Recognition of a bacterial acetyltransferase by a minibinder

The target is a bacterial acetyltransferase, or possibly one domain of it. Its site is a surface of strands and loops, where a hydrophobic patch lies among asparagines and lysines.

Target sequence: MYLFSHRFCACGNNVIFHPFDLFSYSTISINDDVYIGPGAKFSASESSITIGNKVMFGPNVTIMGGDHNISVVGCYMYDVKEKLPENDLPIVIEDDVWVGCNVVILKGVTIGRGAVVAAGSVVIKSVEPYSIVGGVPAKKISQRFTDAEIIEHEKILGIN

Starting minibinder, 77 residues: SEYTEEELERVAAAFFSQRANNLKKYISQGDYEMVGEVLEQFAEFIKNSELSREQIERGLRDLLRRLEAFLEERAAQ

The two are predicted to dock like this:
Amino acid sequence: MYLFSHRFCACGNNVIFHPFDLFSYSTISINDDVYIGPGAKFSASESSITIGNKVMFGPNVTIMGGDHNISVVGCYMYDVKEKLPENDLPIVIEDDVWVGCNVVILKGVTIGRGAVVAAGSVVIKSVEPYSIVGGVPAKKISQRFTDAEIIEHEKILGIN
Amino acid sequence: SEYTEEELERVAAAFFSQRANNLKKYISQGDYEMVGEVLEQFAEFIKNSELSREQIERGLRDLLRRLEAFLEERAAQ
């Protein structure tokens, strides 16, 4: 059990994180068997971040559940106080996901079960299950398994 | 294109902001090997990105402003 784990909205078993990294604790729910590498910045003060089971994050991963309002004609962005509903959208990281180091995940993104996000990527659109994505912006590079292997994988693990 | 101009602008802002924060962290720690690695990854990712030249130039300008402000603040302490 780590210092500050009780500050999360929910925190399962065997969660490893660095307590002095930047987390919007009350909006983050984490399930079991999660590793969060050092230098994490998970911010969703006006939305939420949900992390599934058996998820691994490399160092320096950034998750941003909100944006600034850039749509007001005649105002500098710094002076705009009003947010639009779409400025703050939830982020979901499903089970068996691996997020490489220095990845940025933006608002409203779901990283599907079993996906891999290559190091240094910026993810602005949701990622399909078992996809390997990478780049700036991130795009599908490949798939971890053939479709037949996904079926076998999930059968062995009791996921259906 | 798969991405709108607005989407690519958000991607650019996020990419350069994160890199600036990483550089400030490693400079503060005196970890100049990691500063070098951030700069190398930076060049490689820009070379292979869908960002426009204009977006990259604006992002670089913003990055430099952030670093200059950080270094001025650090020198004042």

The binder's first helix lays V11 and F15 on the patch formed by target V122, I124, V136 and P137, and offers polar side chains to target N60 and N102. Its second helix and the following loop reach from target N102 past G120 to V136 and K139. All structures and binding outcomes here are computed rather than measured. Each candidate is made from, and compared with, the best design so far, called the baseline.

1. The E50G variant, modelled in complex with the target, is seemingly a weaker binder. In the loop after helix 2, E50 makes a backbone hydrogen bond with target V136, rests against P137 and forms a salt bridge with K139. The candidate cannot be placed reliably, but glycine presumably gives up the side-chain packing and loosens the loop. The baseline stands.

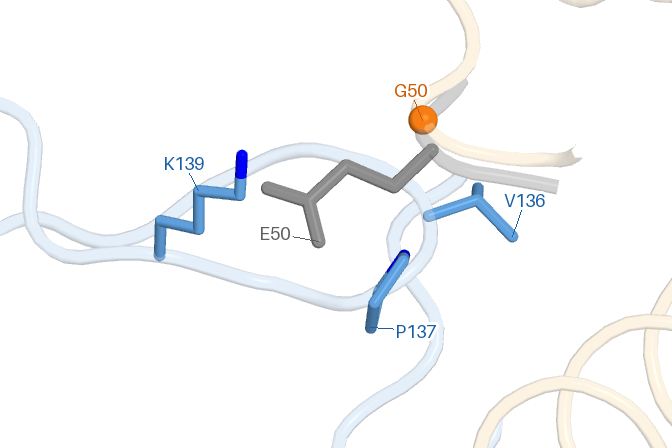
E50G beside target V136, P137 and K139, with the old side chain gray, the new one orange and target residues blue. Here and below, any dashes link polar atoms that lie close in one sampled model; only those that persist from model to model count as bonds in the text.

2. According to the prediction, the Q41T variant binds about as well as the baseline. Q41, in helix 2, hydrogen-bonds to target N102, which the shorter threonine only grazes. That bond appears dispensable, but the edit brings no advantage and is not kept.

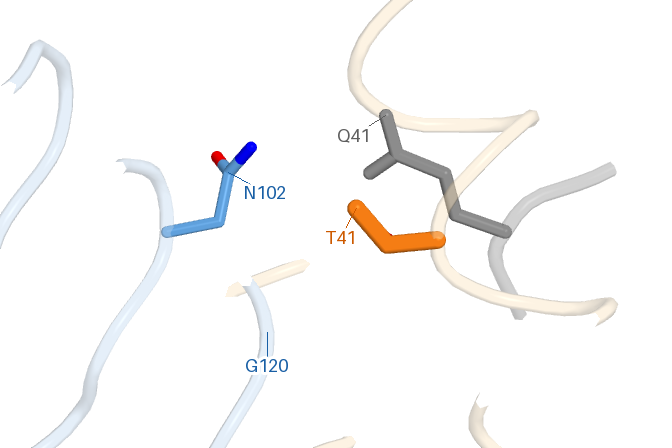
Q41T with target N102 and G120.

3. Applied to this binder, F15Q is predicted to be detrimental to binding. The F15 ring projects from helix 1 onto target V122 and V136. No dependable pose emerges for the candidate, though a polar amide is probably a poor partner for these valines. F15 stays.

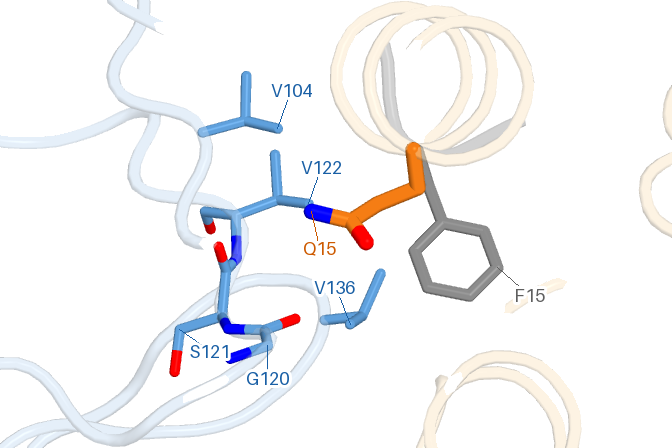
F15Q, laid onto the baseline's pose, near target V104, V122 and V136.

4. Introduce E50R and the predicted result is a decline in binding. Where glutamate pairs with target K139, arginine would bring a like charge. Repulsion is a plausible cause, although the candidate's placement is too uncertain to show it. The edit is dropped.

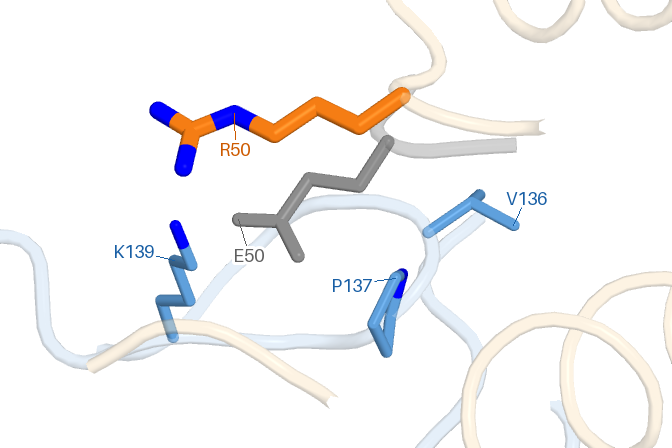
E50R, laid onto the baseline's pose, near target V136, P137 and K139.

5. Once E2Q and K25I are made, the binder is expected to grip the target more loosely than the baseline does. E2, in the opening loop, bonds to target K125 through its backbone, while K25 in helix 1 hydrogen-bonds to target N60. An isoleucine side chain cannot make that bond, but with paired edits and no reliable pose, the cause stays open. Neither edit is kept.

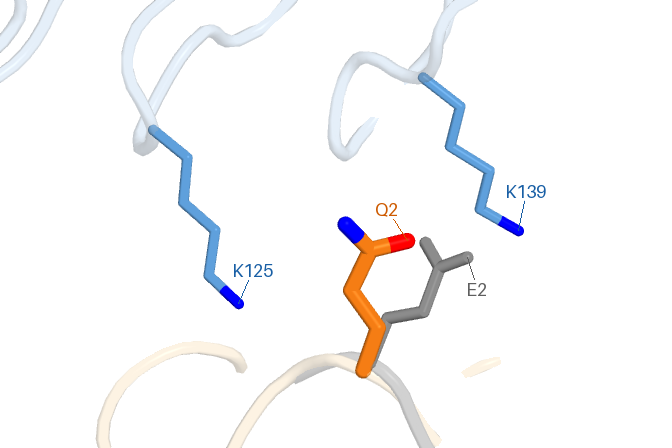
E2Q with target K125 and K139.

6. In the modelled complex, the F45L variant is seemingly a far stronger binder. F45, in helix 2, lies against target A119, G120 and V136. Leucine gives up A119 but holds the others, and binder L51 now reaches target V136 too. The smaller, still hydrophobic side chain may let the helix and its adjoining loop settle better around that valine. This candidate becomes the baseline.

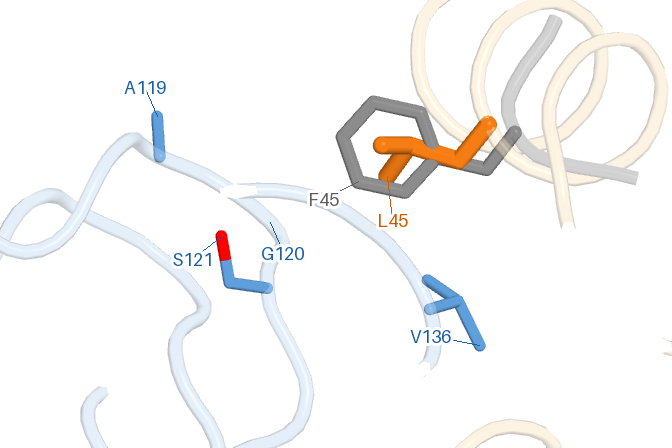
F45L with target A119, G120, S121 and V136.

7. According to the prediction, the variant with R19K and S49T binds much as the baseline does. R19, in helix 1, hydrogen-bonds to the backbone of target N102, which lysine scarcely reaches. In the loop, T49 keeps serine's contact with target V136 and adds a hydrogen bond to its backbone, as does binder N48. Meanwhile binder Q18 loses contacts with target N102 and V103, and binder N22 loses its bond to N102. Gains and losses may cancel, and the baseline is unchanged.

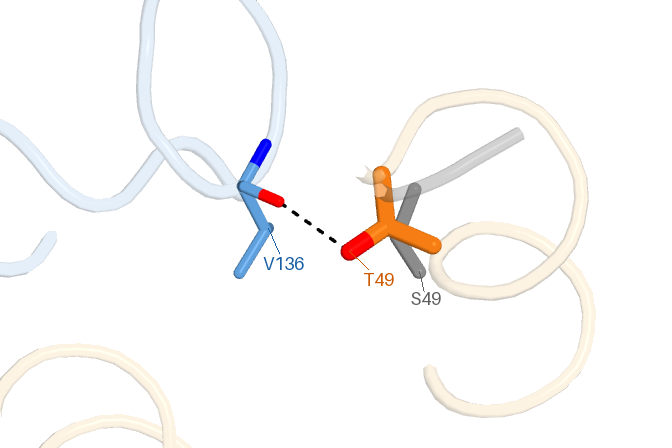
S49T with target V136.

8. Introduce N22V and K47E, and the predicted result is a large improvement in binding. In helix 1, valine keeps asparagine's packing against target N60 but sheds its hydrogen bond to N102. Binder Q18 also loses its bonds to target T62 and V103 and its packing against N102. Position 47, in helix 2, has no lasting target contact before or after. These contacts do not explain the gain, and neither edit can take sole credit. Both join F45L in the baseline.

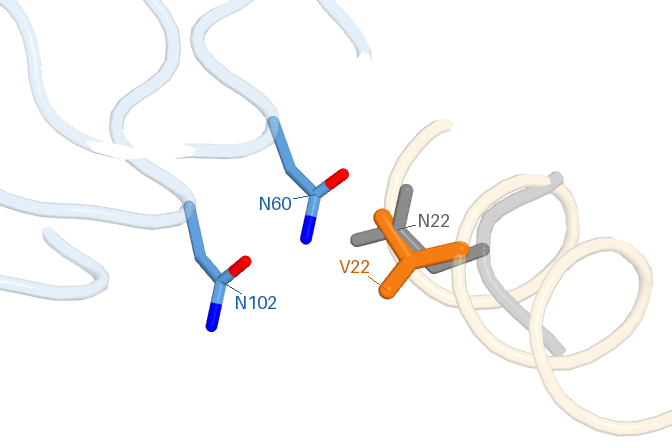
N22V with target N60 and N102.

9. Applied to this baseline, the reversion L45F is predicted to be highly detrimental to binding. Leucine touches target G120 and V136, whereas the ring now meets only G120. Binder L51 comes away from target V136, and binder Q41 loses its bond to target N102. The result supports the inference that a ring is too bulky here, and L45 stays.

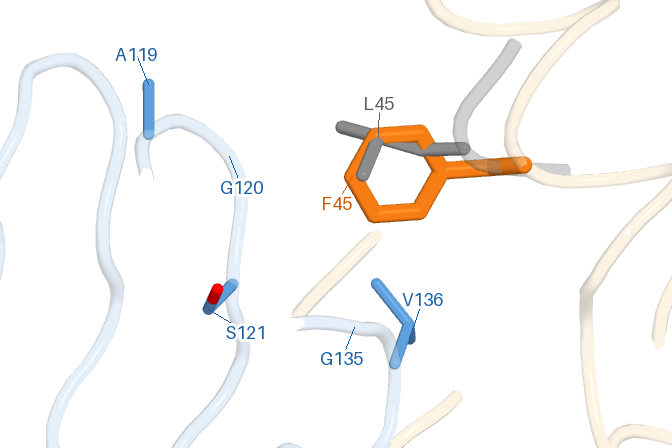
L45F with target A119, G120, G135 and V136.

10. Once Q18I is made, the binder is expected to grip the target far more loosely. Q18, in helix 1, lies against target V104 and hydrogen-bonds to the backbone of N60. Isoleucine keeps V104 and adds packing against target T62, but cannot supply the bond. Added nonpolar contact seems a poor exchange for satisfying that backbone group, and the edit is set aside.

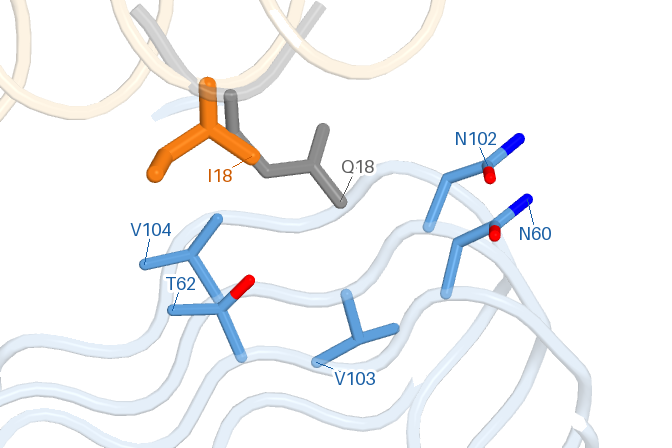
Q18I with target N60, T62, N102 and V104.

11. The variant with Q18V and R19Q, modelled on the target, is seemingly a weaker binder. Like isoleucine, V18 meets target T62 and V104 without bonding to N60. Q19 loses the hydrogen bonds that arginine makes to the backbone of target N102 and G120. New packing of binder V22 on target N102, and of binder K25 on target N60, apparently fails to compensate. Either edit may contribute, and neither is kept.

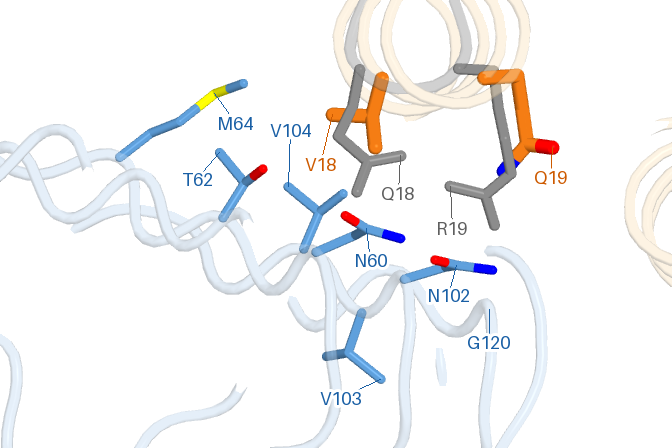
Q18V and R19Q with target N60, T62, N102, V104 and G120.

12. According to the prediction, the E50M variant binds about as well as the baseline. Methionine loses the salt bridge and packing with target K139, yet preserves the backbone bond with V136 and the contact with P137. Read alongside glycine and arginine on the starting design, this suggests that the position needs a side chain that packs without bringing positive charge, while the salt bridge is optional. The baseline retains E50.

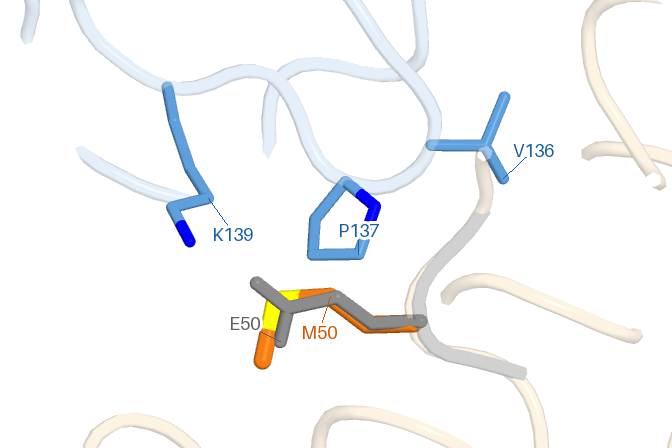
E50M with target V136, P137 and K139.

13. Applied together, R19P and S49A are predicted to be highly detrimental to binding. In the baseline, R19 bonds to the target backbone at N102 and G120, and S49 rests on target V136. The candidate has no trustworthy pose. Proline cannot make arginine's bonds and is likely to distort helix 1, though a contribution from S49A cannot be excluded. Both are discarded.

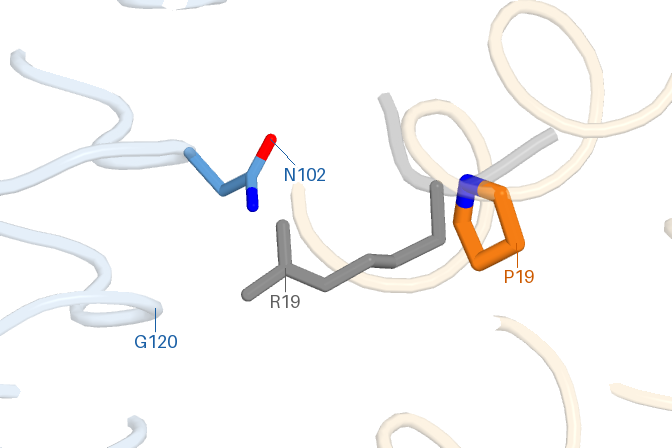
R19P with target N102 and G120.

14. Introduce E2Q alone and the prediction shows no real shift in binding. The hydrogen bond to target K125 survives, as suits a contact made by the binder's backbone. This points to K25I as the likelier liability in candidate 5, although the baseline has since changed. E2Q is not adopted.

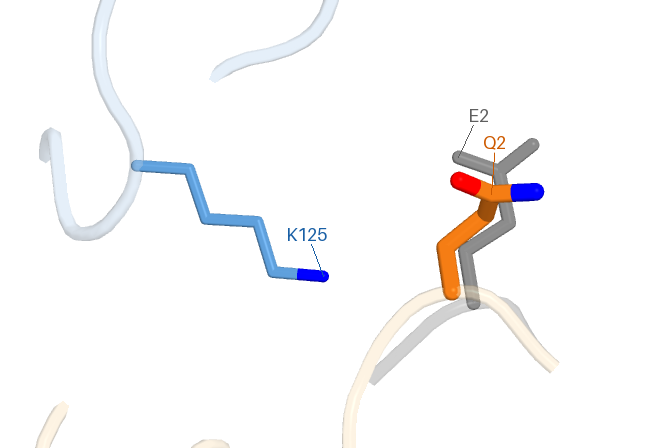
E2Q with target K125.

15. Once A20L is made, the binder is expected to grip the target about as tightly as the baseline does. Although it sits in helix 1, position 20 makes no persistent target contact as either alanine or leucine. The extra hydrophobic surface apparently finds no partner, and A20 remains.

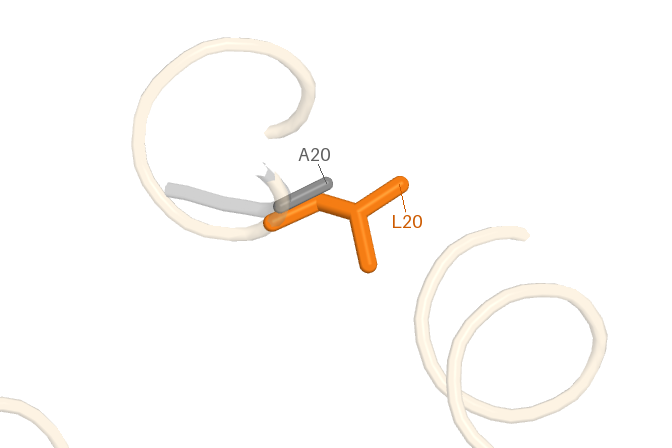
A20L, with no target residue close enough to be drawn.

16. The variant with V22N and L45K, modelled in the complex, is seemingly a far weaker binder. N22 only brushes target N60 and N102, giving up valine's packing on N60, while binder Q18 recovers its contacts with target T62, N102 and V103. K45 stays against target G120 and bonds to the backbone of A119, but leaves V136. The added polar contacts seem not to repay the lost packing, though the edits' shares cannot be separated. Neither is carried forward.

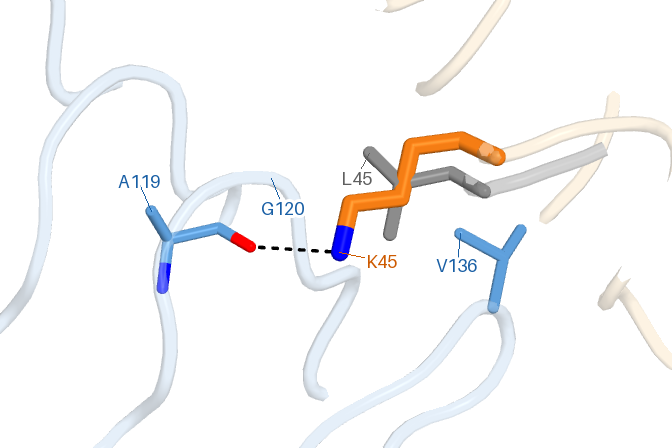
L45K with target A119, G120 and V136.

17. According to the prediction, the V11I variant binds worse than the baseline. V11, in helix 1, nestles among target V122, I124, V136 and P137. Isoleucine, despite being larger, loses V136 while keeping the rest. Its extra carbon probably disturbs an already close fit, and V11 stays.

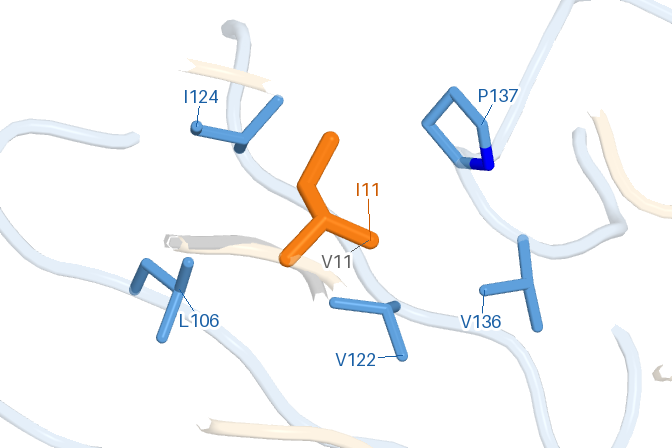
V11I with target V122, I124, V136 and P137.

The best design overall is candidate 8, which carries N22V, F45L and K47E. It is predicted to bind far better than the starting design, and its interface is modelled with confidence.

Final sequence: SEYTEEELERVAAAFFSQRANVLKKYISQGDYEMVGEVLEQFAELIENSELSREQIERGLRDLLRRLEAFLEERAAQ

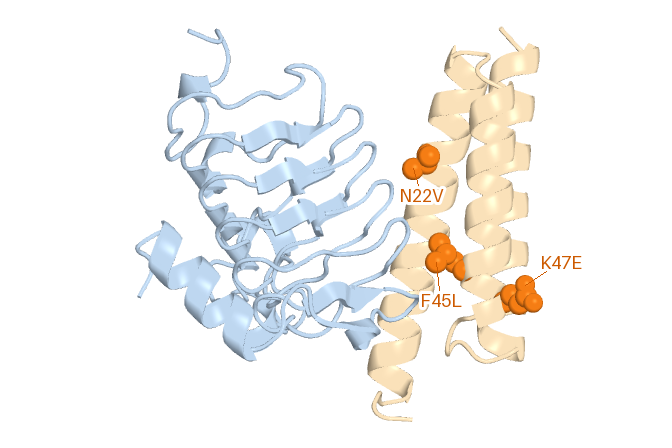
The final complex, with the target pale blue, the binder pale orange and the side chains that differ from the start as orange spheres.

The predictions favor a binder that covers the target's hydrophobic patch with closely sized side chains. That means valine rather than isoleucine at binder position 11, phenylalanine rather than glutamine at 15, and leucine rather than phenylalanine at 45, all converging on target V136. Position 50 holds the backbone of that same valine and accepts glutamate or methionine.

Beside the patch, they favor polar side chains that reach the target's backbone, most clearly glutamine at 18, bonded to target N60. Arginine at 19, lysine at 25 and the combination of V22 with E47 are also favored, on the less direct evidence of paired edits. Binder positions 2, 20 and 41 tolerate the substitutions tried.

The changes to avoid are extra bulk at 11 or 45, a branched nonpolar residue at 18, glycine or arginine at 50, and probably proline at 19 or lysine at 45. On this surface, predicted binding seems to depend more on close fit and well-placed hydrogen bonds than on simply adding contacts.